Biochemist: How does this 87-residue minibinder sit on its target, late endosomal/lysosomal adaptor and MAPK and MTOR activator 5 from Polyphaga?

Target: MEKQLDRVMDEVLTVPGISGCIFSDKQGLCIGVKGKASAESAGIMSAIANQVAKLEPDNKSPIIVYENDNQSCIIQQQGDITAAIYKTGII

Starting design: SSFMSEKEAKELIKLVKKLVNFFNGNGGPPSVYEGPRIELETLVKILEKILSELLGIPVEIVDVKVFYDDDGDPVLMLMIKPKPKNN

Structural biologist: Its second strand pairs with the target strand from Ile63 to Glu67. Its first helix covers a hydrophobic patch including target Ile74 and Ile85, and its second lies along the target helix from Ser41 to Leu55. All structures and outcomes here are computed predictions, with no binding measured.

Biochemist: What does Leu47Thr do in the second helix?

Structural biologist: Predicted affinity is about unchanged, so it is not kept. Leucine touches target Ile48 and Val52, whereas the smaller threonine meets Leu55 as the binder settles differently.

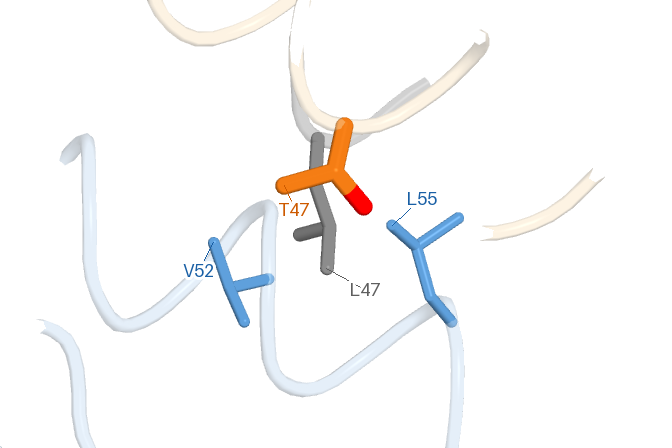
Leu47Thr near target Val52 and Leu55, poses overlaid, with the old side chain gray, the new orange and target residues blue. Here and below, any dashes link polar atoms that lie close in one sampled model; the text follows the consensus of the predictions, so the two can differ.

Biochemist: And Leu76Glu, in the second strand?

Structural biologist: It is predicted to bind worse and is dropped. Leucine rests against target Val52. In an altered pose, glutamate hydrogen-bonds to target Asn59 but loses the backbone bond to Val65 and approaches Glu56. Lost hydrophobic contact and charge repulsion probably both hurt.

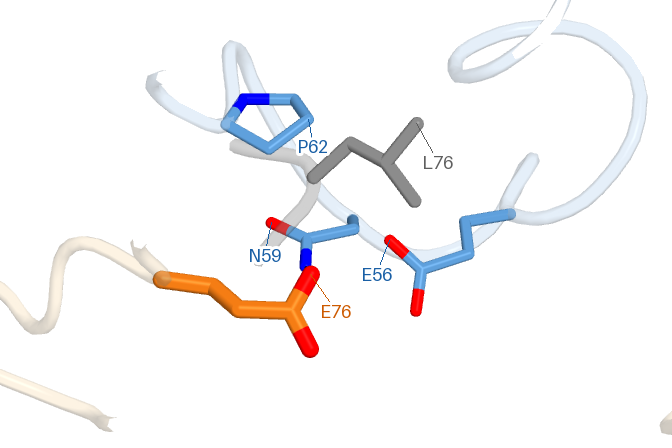
Leu76Glu near target Glu56, Asn59 and Pro62, poses overlaid.

Biochemist: What about Lys17Ile with Leu78Arg?

Structural biologist: The pair is predicted to destabilize the complex greatly, and neither stays. Lys17, in the first helix, only grazes target Glu11, while Leu78 pairs with the target strand and touches its Tyr66. That makes arginine the likelier culprit, but the variant cannot be placed reliably, and neither replacement is isolated.

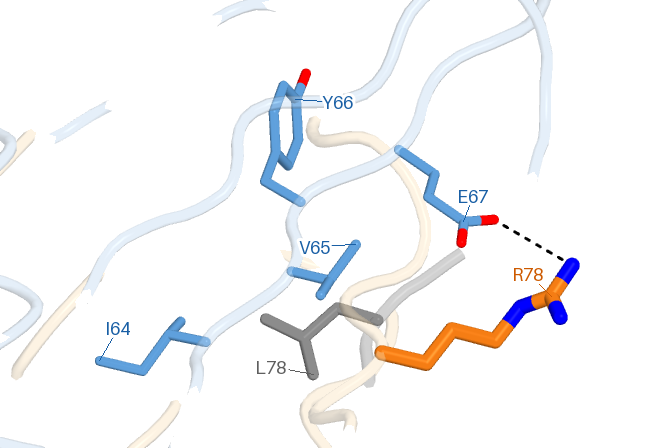
Leu78Arg with target Ile64, Val65, Tyr66 and Glu67.

Biochemist: How does Asp73Tyr fare in the second strand?

Structural biologist: Predicted affinity increases, making this the current lead. Aspartate hardly reaches the target, whereas tyrosine lies against its Lys60 and Ile63, and binder Asp71 gains a backbone hydrogen bond to that lysine. The broad ring plausibly suits the nonpolar parts of both side chains.

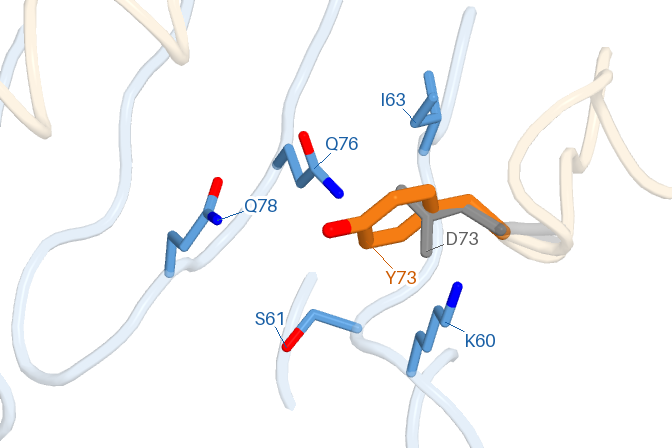
Asp73Tyr near target Lys60, Ser61 and Ile63.

Biochemist: And Ser2Asn with Met77Trp?

Structural biologist: The modelled interaction holds level, and the current lead stands. Binder position 2 loses a faint contact. On the strand, tryptophan keeps methionine's contact with target Val65 and hydrogen-bonds to Glu67, but the first helix loses contacts, perhaps cancelling the gain.

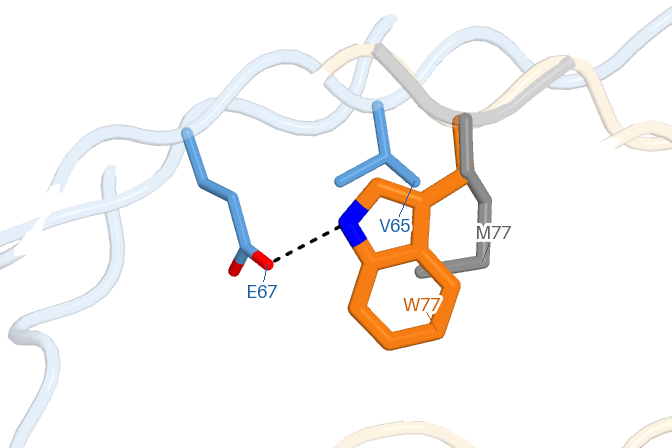
Met77Trp beside target Val65 and Glu67.

Biochemist: What happens with Leu43Thr in the second helix?

Structural biologist: It is predicted to be harmless, but is not adopted. Leucine touches target Gln51, Val52 and Leu55, and threonine only Leu55, so the larger side chain seems dispensable.

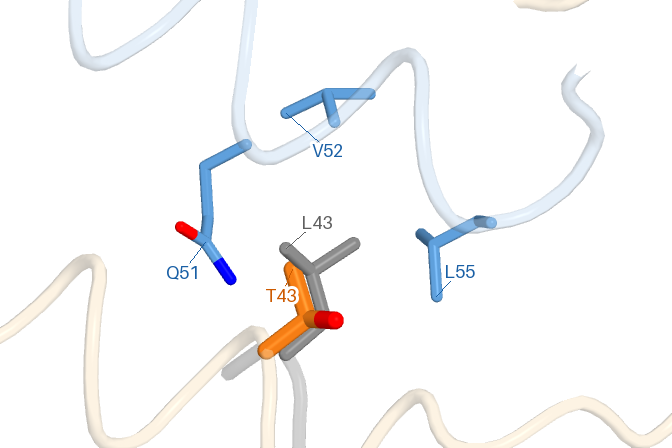
Leu43Thr near target Gln51, Val52 and Leu55.

Biochemist: And the round combining Lys18Gln and Leu54Tyr, one in each helix?

Structural biologist: Predicted binding is much the same, so neither is kept. Glutamine hydrogen-bonds to target Gln76, where lysine has no lasting partner. Tyrosine keeps leucine's contacts with target Ser41, Ile44 and Met45, loses Tyr66, and hydrogen-bonds to Ser41 and Tyr86. New hydrogen bonds may merely repay the cost of shedding water.

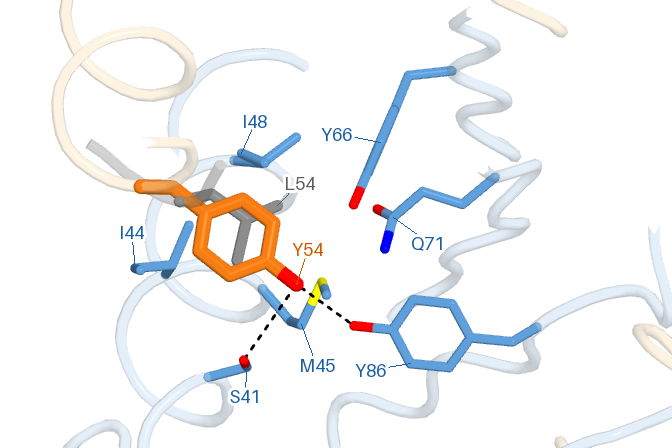
Leu54Tyr among target Ser41, Ile44, Met45, Tyr66 and Tyr86.

Biochemist: What about Ser2Asn alone?

Structural biologist: It is predicted to be neutral and is left out. Either residue, on the binder's N-terminal loop, just brushes target Glu2.

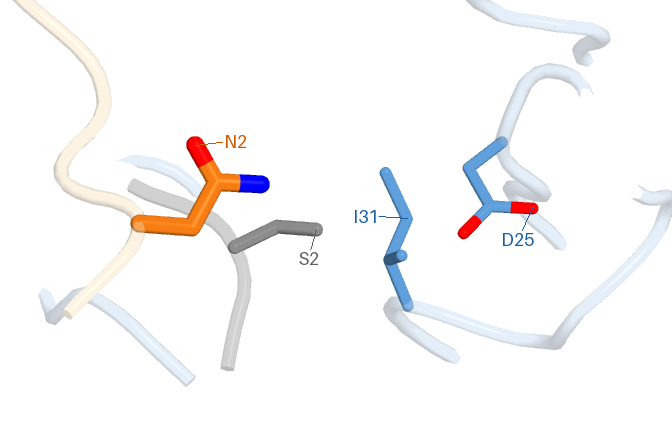
Ser2Asn with target Asp25 and Ile31.

Biochemist: How about Tyr73Ala with Leu78Ile?

Structural biologist: The modelled interaction gets weaker, and both are discarded. Alanine gives up the ring's contacts with target Lys60 and Ile63, while isoleucine preserves the strand pairing and contact with target Tyr66. Losing tyrosine is the likelier cause, though isoleucine may contribute.

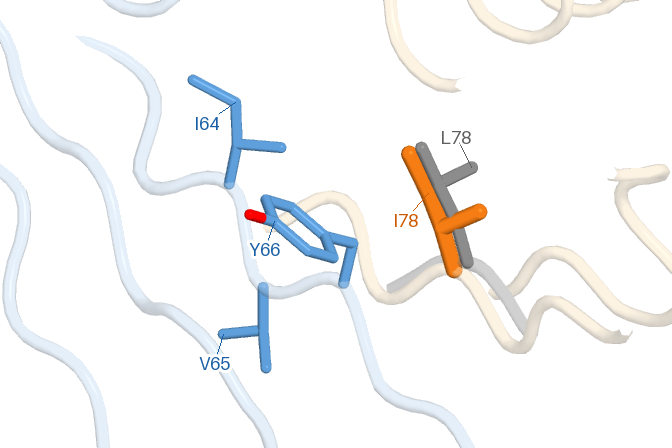
Leu78Ile beside target Ile64, Val65 and Tyr66.

Biochemist: And Leu43Ile?

Structural biologist: Predicted affinity hardly moves, so leucine stays. Isoleucine keeps target Leu55 and exchanges Gln51 and Val52 for Lys54, again suggesting a tolerant position.

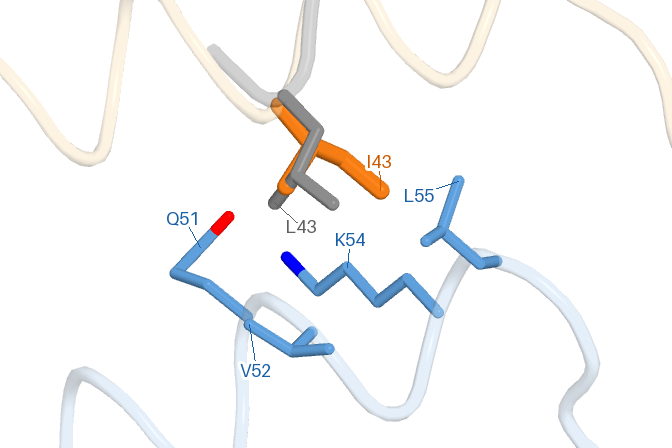
Leu43Ile near target Gln51, Val52, Lys54 and Leu55.

Biochemist: What does Met79Lys do in the second strand?

Structural biologist: It is predicted to be helpful and joins Tyr73 in the current lead. Both side chains touch target Glu67. A positive charge may suit that acidic neighbour, but no salt bridge appears, so the contacts alone do not explain the gain.

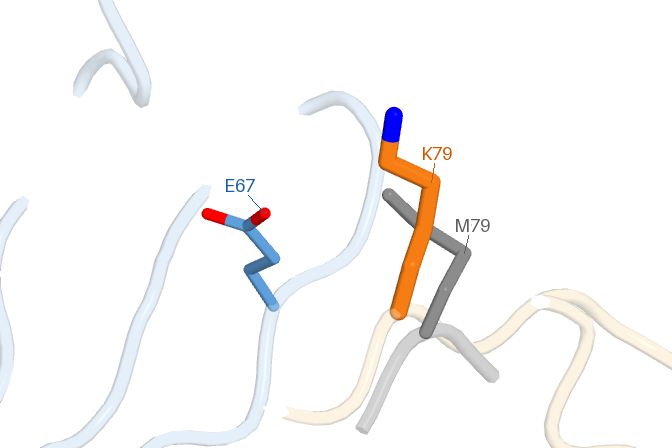
Met79Lys beside target Glu67.

Biochemist: And Pro74Ile, earlier in that strand?

Structural biologist: Predicted affinity decreases, so proline remains. Isoleucine keeps the backbone bond to target Ile63 and reaches Leu55, but binder positions 71, 73 and 74 all lose target Lys60. Proline's rigid ring may hold this stretch in shape.

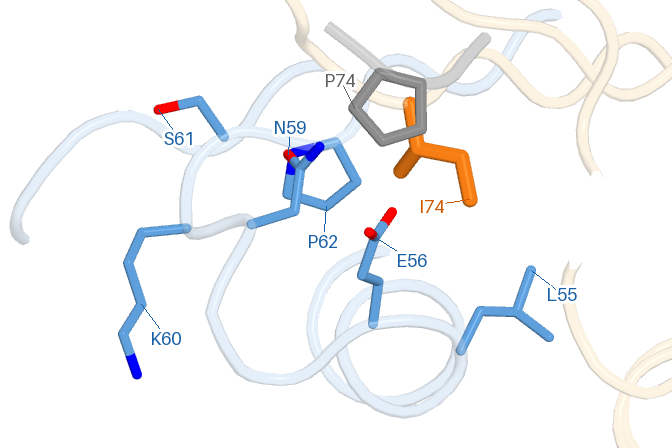
Pro74Ile near target Leu55, Asn59, Lys60 and Pro62.

Biochemist: What about Ile80Lys, at the strand's other end?

Structural biologist: It is predicted to bind far worse and is rejected. Lysine retains the contacts with target Tyr66 and Asn68 and the backbone bond to Glu67, although binder Leu54 loses that tyrosine. These contacts hardly explain so large a drop; burying a charge in isoleucine's place might.

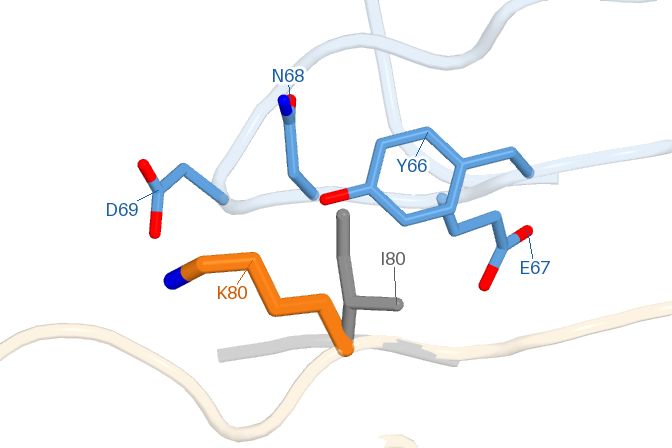
Ile80Lys near target Tyr66, Glu67 and Asn68.

Biochemist: How does Phe22Ile with Pro74Ser fare?

Structural biologist: This round is predicted to be harmful, leaving the current lead in place. In the first helix, isoleucine keeps target Ile74 but loses Val65. Serine hydrogen-bonds to target Glu56 but forfeits proline's contacts with Asn59, Lys60 and Pro62. That fits a preference for proline, though either replacement could be responsible.

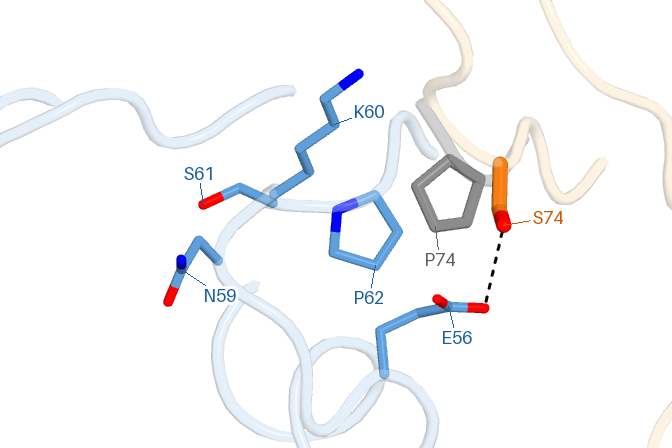
Pro74Ser near target Glu56, Asn59, Lys60 and Pro62.

Biochemist: And Leu40Arg with Leu51Met, in the second helix?

Structural biologist: Together they are predicted to destabilize the complex, and both go. Arginine abandons leucine's contact with target Leu55, while methionine keeps target Tyr66 and adds Ile48. Binder Tyr68 also loses its hydrogen bond to target Glu56. The losses may outweigh the gain, but the replacements cannot be judged separately.

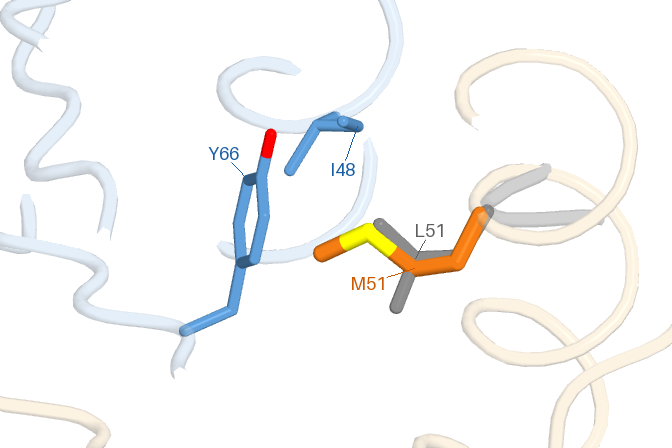
Leu51Met with target Ile48 and Tyr66.

Biochemist: What about Leu12Phe with Val20Leu, in the first helix?

Structural biologist: The modelled interaction gets stronger, and both enter the current lead. Position 12 moves from target Val8 and Phe23 to Ile18, Ile74, Ile85 and Lys87. Position 20 moves from target Val15 to Gln76, Gln78, Ile81 and Ala83. The helix thus lies quite differently, and binder Met4 gains a backbone hydrogen bond to target Glu67. Larger hydrophobic side chains may favor this arrangement, but neither earns the credit alone.

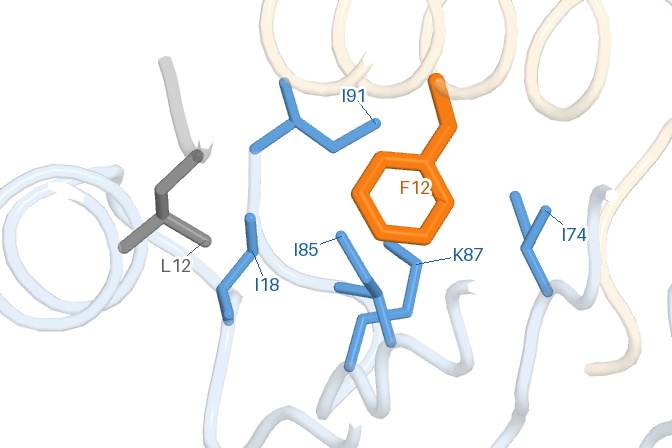
Leu12Phe near target Ile18, Ile74, Ile85 and Lys87, poses overlaid.

Biochemist: And Ile38Glu, in the loop before the second helix?

Structural biologist: It is predicted to bind worse, so isoleucine stays. Isoleucine leans against target Lys54 and shares a backbone hydrogen bond with it. Glutamate holds neither contact despite its complementary charge, and the binder moves, suggesting that nonpolar contact anchors this loop.

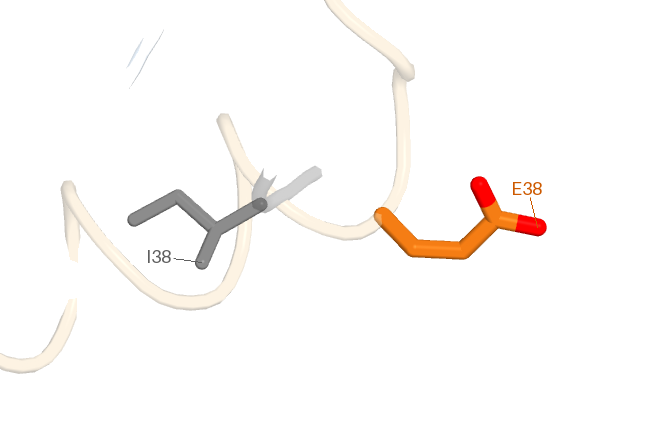
Ile38Glu, poses overlaid, with no target residue close enough to draw.

Biochemist: What does Leu76Phe do?

Structural biologist: Predicted affinity stays about level, and it is not carried forward. Phenylalanine preserves the contact with target Val52 and the backbone bonds to Ile63 and Val65, adding Leu55. Set beside the glutamate result, this suggests hydrophobic character matters more than exact size.

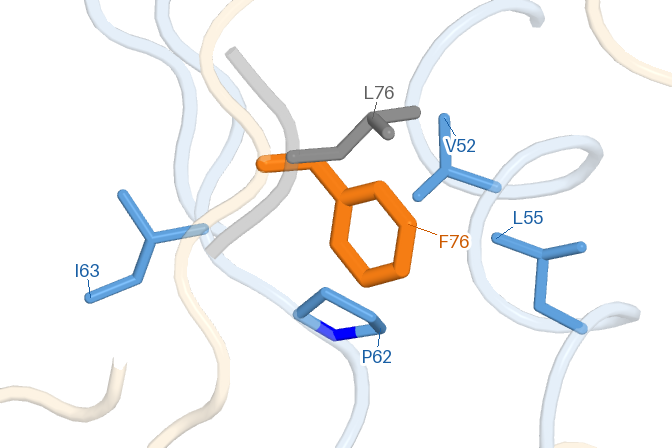
Leu76Phe near target Val52, Leu55, Pro62 and Ile63.

Biochemist: Which design is best overall?

Structural biologist: The one carrying Leu12Phe, Val20Leu, Asp73Tyr and Met79Lys. It is predicted to bind far better than the start, with a confidently modelled interface.

Final design: SSFMSEKEAKEFIKLVKKLLNFFNGNGGPPSVYEGPRIELETLVKILEKILSELLGIPVEIVDVKVFYDDDGYPVLMLKIKPKPKNN

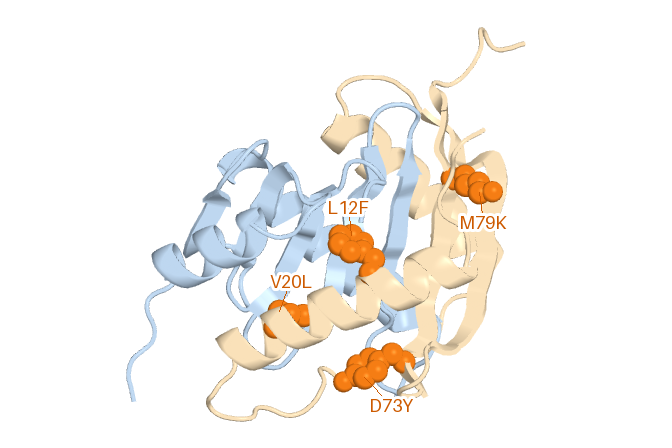
The final complex, with the target pale blue, the binder pale orange and side chains differing from the start as orange spheres.

Biochemist: So what does this target want from a binder?

Structural biologist: The predictions favor a strand paired with target Ile63, Val65 and Glu67, flanked by hydrophobic helix faces. On that binder strand, they favor tyrosine at 73, proline at 74, nonpolar side chains at 76, 80 and probably 78, and lysine at 79. In the first helix, they favor Phe12 and Leu20 together. Binder Ile38 and probably Leu40 are worth preserving against the target helix, while positions 43 and 47 tolerate threonine.

They disfavor glutamate at 38 or 76, lysine at 80, and possibly arginine at 40 or 78, each a charge in place of a hydrophobic contact. Extra hydrogen bonds alone are no assurance of better predicted binding.